Scientist: This site on guanylate kinase from the Terrabacteria group mixes charged side chains, aromatic rings and a glycine-rich loop. How can a 64-residue minibinder cover the greasy parts while compensating polar groups for the water they lose?

The target is: MAHNGRLTVLTGPSGVGKGTLVKRLLDQHPEIWLSVSATTRQPRAGEEEGVSYFFHPRDTFDALVAAGGLLEWAEFASNCYGTPRDPVEEHLAAGRPVLLEIELEGARQVRTSFPDAFQVFLAPPSFAELERRIRGRGTDTEDAIQRRLARAREELNAQNEFDAVVVNDDLDQALKQLETHMQLQAP

The starting binder is: RYIRSFRYHREFEDQAEKFVAAGNLKEALDYLEEEYRIAKDQDDSSLARAMFKDARDDFKEEYQ

Predicted complex (target, then binder):
Amino acid sequence: MAHNGRLTVLTGPSGVGKGTLVKRLLDQHPEIWLSVSATTRQPRAGEEEGVSYFFHPRDTFDALVAAGGLLEWAEFASNCYGTPRDPVEEHLAAGRPVLLEIELEGARQVRTSFPDAFQVFLAPPSFAELERRIRGRGTDTEDAIQRRLARAREELNAQNEFDAVVVNDDLDQALKQLETHMQLQAP
Amino acid sequence: RYIRSFRYHREFEDQAEKFVAAGNLKEALDYLEEEYRIAKDQDDSSLARAMFKDARDDFKEEYQ
Repeated sequence: MAHNGRLTVLTGPSGVGKGTLVKRLLDQHPEIWLSVSATTRQPRAGEEEGVSYFFHPRDTFDALVAAGGLLEWAEFASNCYGTPRDPVEEHLAAGRPVLLEIELEGARQVRTSFPDAFQVFLAPPSFAELERRIRGRGTDTEDAIQRRLARAREELNAQNEFDAVVVNDDLDQALKQLETHMQLQAP
Repeated sequence: RYIRSFRYHREFEDQAEKFVAAGNLKEALDYLEEEYRIAKDQDDSSLARAMFKDARDDFKEEYQ
């Protein structure tokens, strides 16, 4: 009998290349279920229940919070967002690897709500390299750059809270390390 | 209502509110557009990008 899948949490600072890494990972490993968030936001045109989001009225969302039905959640700009426990556990029980791509504060909540999750921090090779990536072509305002750098420093200072750190210097090497931590077979 | 928001997410909302309080609605919209564009350019998570997009879109509906 196949064992349960592993829940993997992936966190990393803005500019580290997390989205590109995740896109490559999902393309190579279609068995991975990328977690679908719950939200109190109204659906927009083209969005589908259970695919884009799980859409809930606010009082339903609040009841999930109170009942421990969310692994993590946050409020942002008058809408709530969170990770529903039940779909995650269902996919894991079916033997699927589950990927949860969330921010630092969400990862901290998951340490309590799902302590068996394997938490990976995606780090740049150095802060200087991350700064270079965040500055990019130099078209962003200095205030915007500094906000992103301050947040990145805070997140990097928290990387010791994670089960593993993967340095994203070479994308192929970072992908291989993440595959190992997620217990995936090489394609 | 912001009790679980990221710290820099709170600072983002506070800055936009300062522009609105000063009557600088174009500057508020320009700021929200910039933050959404940066979230896309920095390869932030799809959820983070959606949250910034929602904030910008809500502002447009309220003040346009």

Colleague: We can compare candidates, each built on the best design so far and judged against it. All structures and binding outcomes here are computed, not measured.

Scientist: Take E13I+I38E. Binder Glu13, in helix 1, hydrogen-bonds to the target's Ala77 backbone, and Ile38, in helix 2, rests against target Asp140 and Arg148. Is the predicted binding stronger or weaker?

Colleague: Weaker, with no reliable pose predicted. Glutamate may be repelled by target Asp140, though losing the hydrogen bond could also matter.

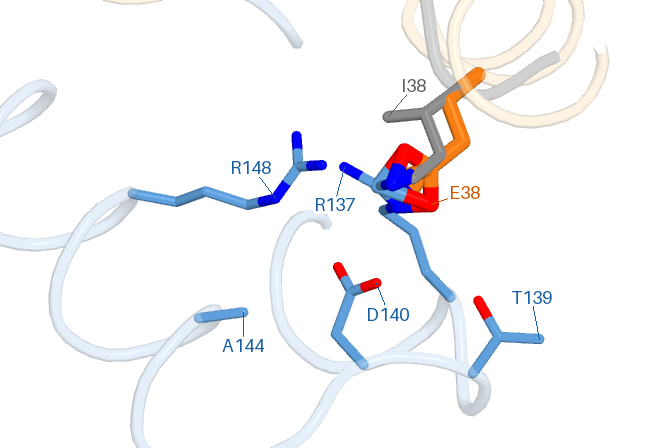
I38E near target Asp140 and Arg148, with the old side chain gray, the new one orange and target residues blue. Only one of the repeated predictions is pictured each time, with dashes for its possible hydrogen bonds; a bond that most other predictions lack is treated as absent in the text.

Scientist: Binder Arg4, in the opening loop, grazes target Trp73, while Met51, in helix 3, lies against target Phe76 and Tyr81. Could R4V+M51K boost binding?

Colleague: No, it's predicted to reduce binding. The placement is uncertain, but a charged lysine plausibly suits those rings less than methionine does.

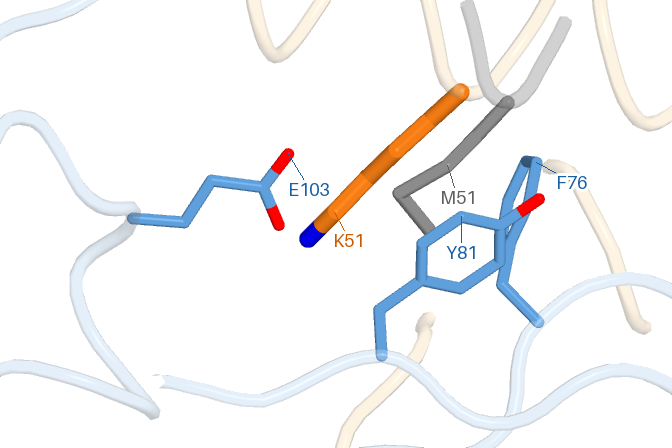
M51K beside target Phe76 and Tyr81.

Scientist: Binder Glu35 forms salt bridges with target Arg147 and Arg148, and binder Phe52 meets target Phe76. Would E35K+F52T hurt?

Colleague: Yes, it's predicted to hurt, and no clear pose emerges. Reversing the charge beside two arginines and removing an aromatic partner could each be costly.

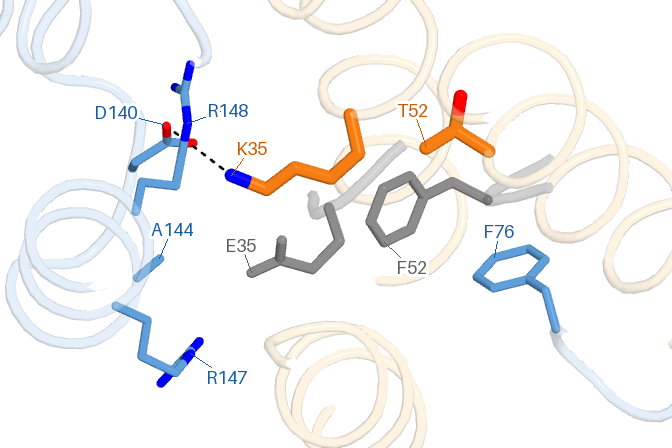
E35K+F52T with target Phe76, Arg147 and Arg148.

Scientist: Binder Glu34 hydrogen-bonds to target Thr141, close to the like-charged Asp140. Binder Asp54 pairs with target Arg41 and Arg44 and hydrogen-bonds to Tyr81. Is binding better after E34N+D54W?

Colleague: It's predicted to be worse, without dependable contacts. Any relief from repulsion is perhaps outweighed by putting bulky tryptophan where a carboxylate joins two arginines.

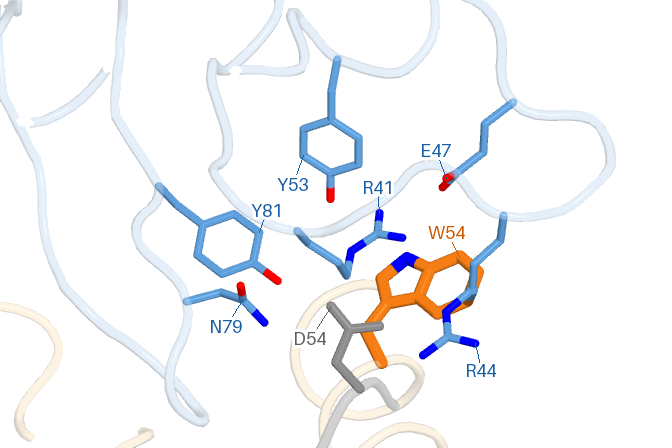
D54W among target Arg41, Arg44 and Tyr81.

Scientist: In the binder's opening loop, Ser5 brushes target Glu75 and Phe6 leans on target Glu105. Does S5L+F6S make a stronger binder or a weaker one?

Colleague: A weaker one, by prediction. With no trustworthy pose, the contacts don't explain why.

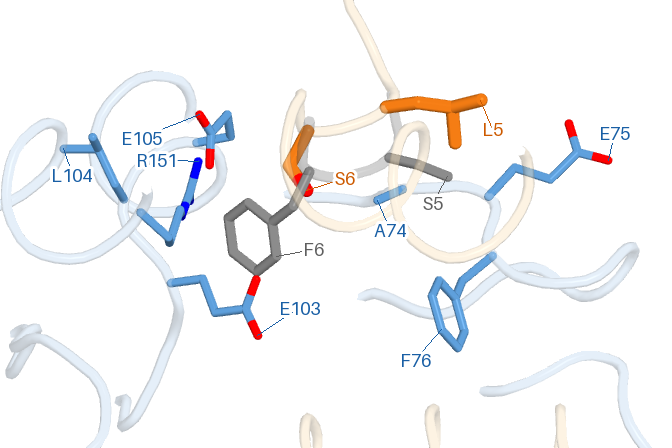
S5L+F6S near target Glu75 and Glu105.

Scientist: Binder Asp43, between helices 2 and 3, hydrogen-bonds to target Gly19 and Thr20. Binder Ala55 just reaches target Phe76 and Ala77. Could D43A+A55L raise affinity?

Colleague: No, it's expected to lower it, leaving the pose unresolved. Such glycine-rich loops normally hold phosphate, so aspartate may supply a welcome negative charge that alanine lacks.

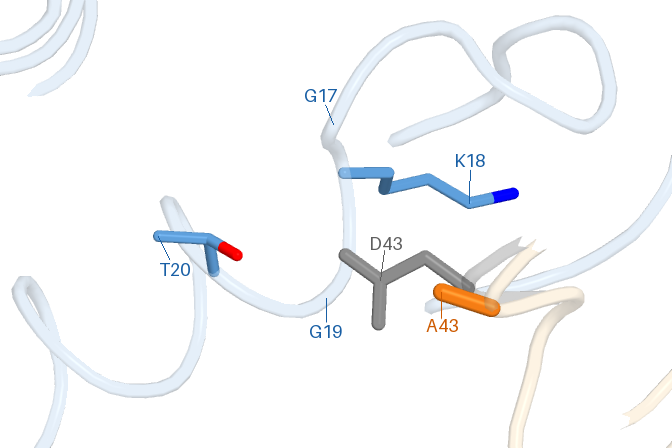
D43A beside target Gly19 and Thr20.

Scientist: Would D54N+D58S hurt? Binder Asp54 bridges target Arg41 and Arg44, while Asp58 skims target Arg44, Ala77 and Asn79.

Colleague: Yes, weaker binding is expected, with no settled pose. Asparagine keeps roughly aspartate's shape, which suggests charge matters, although two acids disappear together.

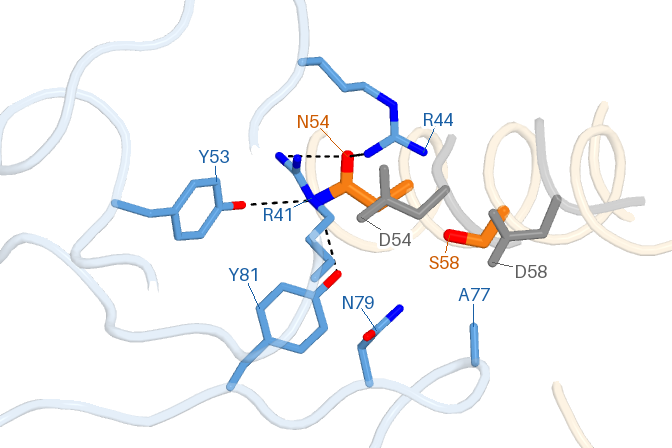
D54N+D58S near target Arg41, Arg44 and Asn79.

Scientist: E13L+D54P replaces the binder acids that hold the target's Ala77 backbone and that same arginine pair. Is binding better, or not?

Colleague: Not; it's computed to be worse, and the placement is unclear. Besides removing charge, proline may distort helix 3. The starting binder remains the best design so far.

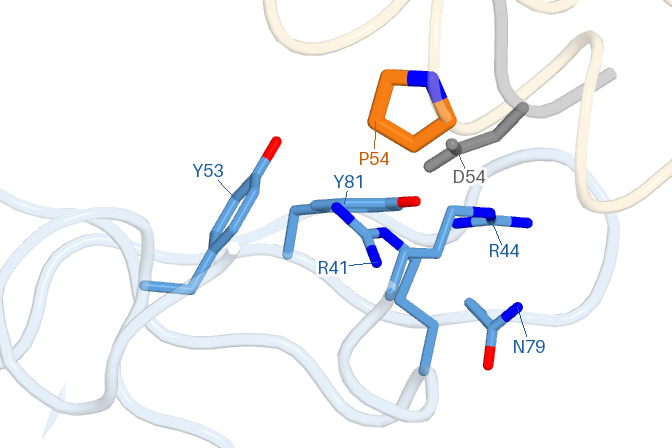
D54P facing target Arg41, Arg44 and Tyr81.

Scientist: Binder Gln42, ending helix 2, touches target Ser14 and hydrogen-bonds to the Gly15 and Ile134 backbones. Binder Ala48 grazes target Glu103. Is Q42L+A48T stronger or weaker?

Colleague: Stronger in the prediction, so both edits carry forward. Leu42 nestles against target Gly15 and Ile134, while Thr48 still only grazes Glu103. Binder Asp54 gains a hydrogen bond to target Tyr53, though binder Asp44 loses its salt bridge to Arg148. Leucine's nonpolar fit may help, but its effect isn't isolated.

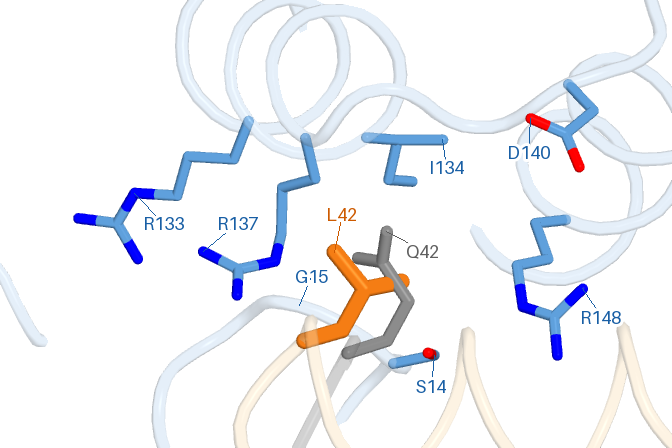
Q42L near target Gly15 and Ile134.

Scientist: Binder Ile3 lightly touches target Trp73 and Ala74, Phe6 now only skims target Glu105 and nearby residues, and His9 sits against target Phe76. Could I3N+F6S+H9M boost binding?

Colleague: Yes, it's predicted to, and all three stay. Asn3 settles against target Trp73, Ser6 makes only glancing contact, and Met9 keeps the contact with Phe76. Methionine may suit that ring better than histidine. F6S has now appeared in both a loss and a gain, so its own contribution is unclear.

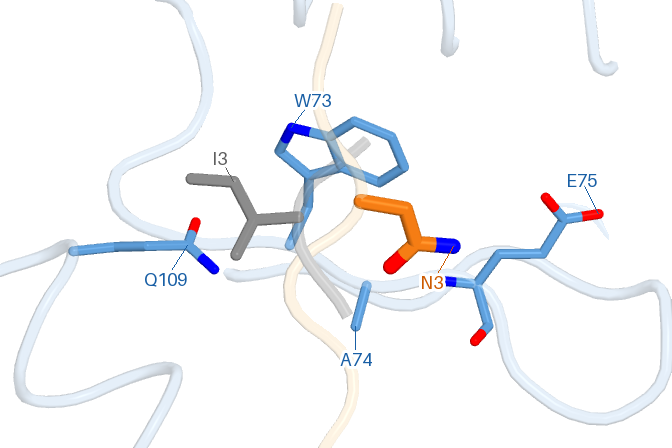
I3N beside target Trp73 and Ala74.

Scientist: Binder Ala39 scarcely reaches target Arg148, and Asp54 now engages target Arg41, Arg44, Tyr53 and Tyr81. Would A39W+D54F hurt?

Colleague: Yes, it's predicted to hurt badly, with no credible pose. Phenylalanine cannot sustain that polar network, and tryptophan may add crowding.

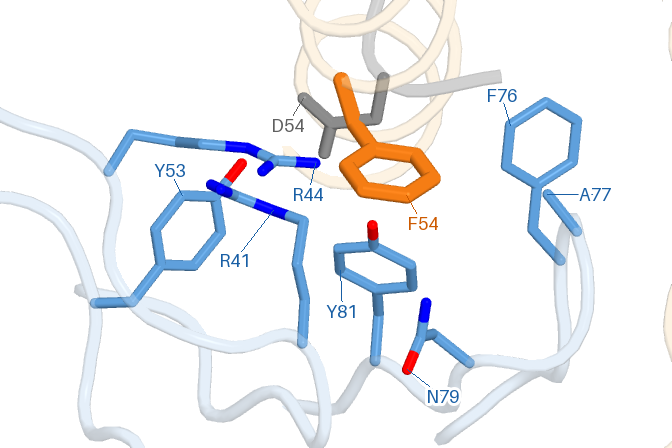
D54F among target Arg41, Arg44, Tyr53 and Tyr81.

Scientist: In helix 3, binder Ala50 brushes target Tyr53, and Lys53 has no steady partner. Is binding better after A50K+K53R?

Colleague: Better, yes, as modelled, and both are kept. Lys50 lies along target Tyr53 and hydrogen-bonds to the Ser52 backbone. Binder Arg53 forms a salt bridge with target Glu47, despite sitting near the positive Arg41. Longer reach probably brings these partners within range.

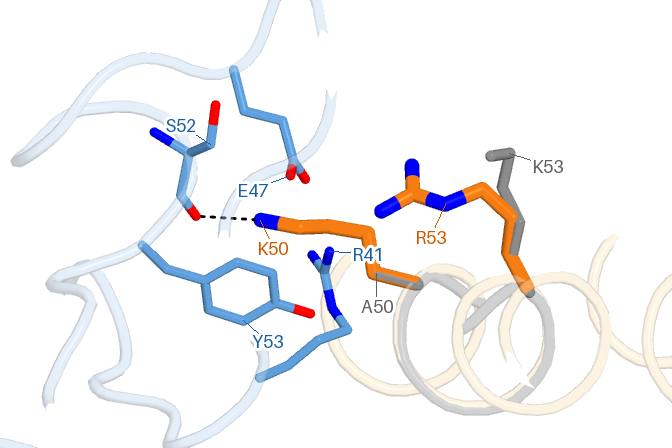
A50K+K53R with target Arg41, Glu47, Ser52 and Tyr53.

Scientist: Binder Ile38 rests on target Asp140 and Arg148. Binder Asp58 now pairs with target Arg44 and hydrogen-bonds to Asn79. Is I38T+D58T a stronger binder or a weaker one?

Colleague: A weaker one, the prediction says. Thr38 hydrogen-bonds to target Arg137 and Arg148, but Thr58 offers target Arg44 only a hydrogen bond, and binder Tyr8 loses its hold on target Arg147 and Arg148. The new polar contacts apparently don't repay those losses.

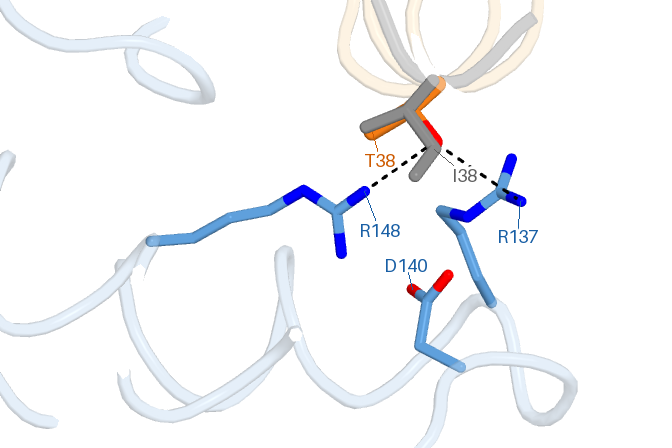
I38T near target Arg137, Asp140 and Arg148.

Scientist: Binder Leu42 contacts target Gly15, Ile134 and Arg148, and Asp43 hydrogen-bonds to target Gly19 and Thr20. Could L42I+D43H improve affinity?

Colleague: No, the predicted affinity drops sharply. Ile42 still meets target Ile134 but loses the backbone hydrogen bond to Gly15, and His43 hardly reaches the target loop. Branching near the backbone, losing the small acid, or both may spoil the fit.

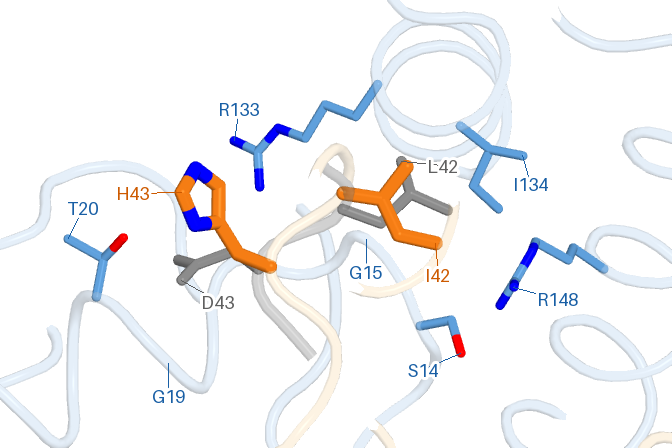
L42I+D43H beside target Gly15, Gly19, Thr20 and Ile134.

Scientist: Binder Ser5 skims target Ala74, Glu75 and Phe76, while Ser45, also in a loop, touches target Glu101. Would S5L+S45A hurt?

Colleague: No, it's actually predicted to help, and both carry forward. Leu5 reaches target Phe76, Ala45 keeps the Glu101 contact, and binder Arg4 gains contacts with target Trp73, Ala74 and Gln109. Covering Phe76 may help, but S5L lost earlier alongside F6S, so any benefit seems to depend on the surrounding sequence.

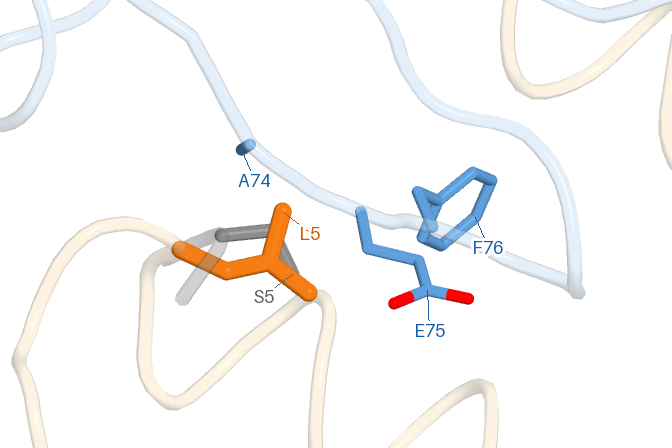
S5L near target Ala74, Glu75 and Phe76.

Scientist: Binder Tyr8 lies against target Arg147, Arg148 and Arg151, Met9 meets target Phe76, and Thr48 now hydrogen-bonds to target Glu103. Is binding better after Y8A+M9E+T48D?

Colleague: No, it's predicted to be far worse. Of those arginines, Ala8 retains only Arg151. Glu9 puts charge against target Phe76, and Asp48 sits by the like-charged Glu103 without the hydrogen bond. Any of these could contribute.

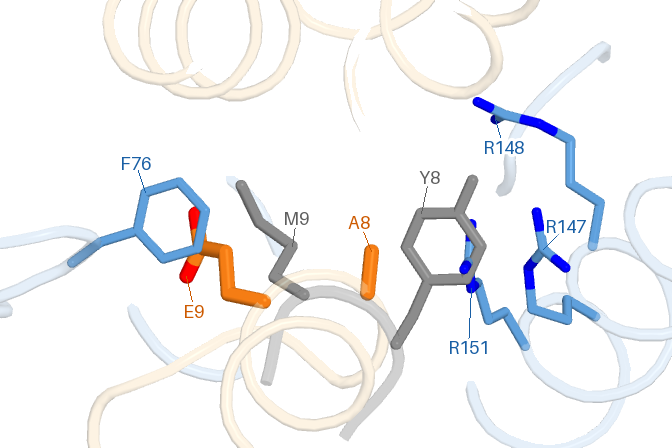
Y8A+M9E with target Phe76, Arg147, Arg148 and Arg151.

Scientist: Which design is best overall?

Colleague: The one carrying I3N+S5L+F6S+H9M+Q42L+S45A+A48T+A50K+K53R. It is predicted to bind far better than the start, with a confidently modelled interface.

Its sequence is: RYNRLSRYMREFEDQAEKFVAAGNLKEALDYLEEEYRIAKDLDDASLTRKMFRDARDDFKEEYQ

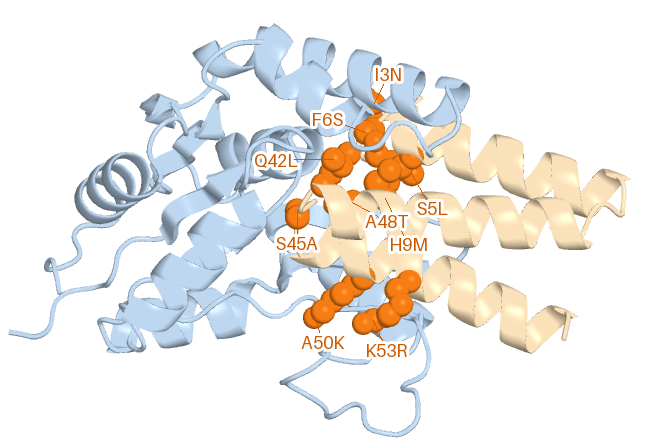
The final complex, with the target pale blue, the binder pale orange and changed side chains as orange spheres.

Scientist: So what does this target want from a binder?

Colleague: The predictions favor nonpolar side chains around target Phe76 and Tyr81, supplied by binder Leu5, Met9, Phe12, Leu47, Met51 and Phe52. They favor acids facing arginines: binder Glu35 and Asp44 at target Arg148, Asp54 between target Arg41 and Arg44, and Asp58 at the latter. Binder Tyr8 and Ile38 add packing around target Arg148, Leu42 and Asp43 fit the glycine-rich loop, Thr48 offers a hydroxyl to target Glu103, and the long Lys50 reaches target Tyr53.

Because the edits come in groups, these individual preferences are inferences. The predictions argue against putting charge on the aromatic patch, adding acids beside target acids, stripping away binder Tyr8, or replacing binder Asp43 or Asp54.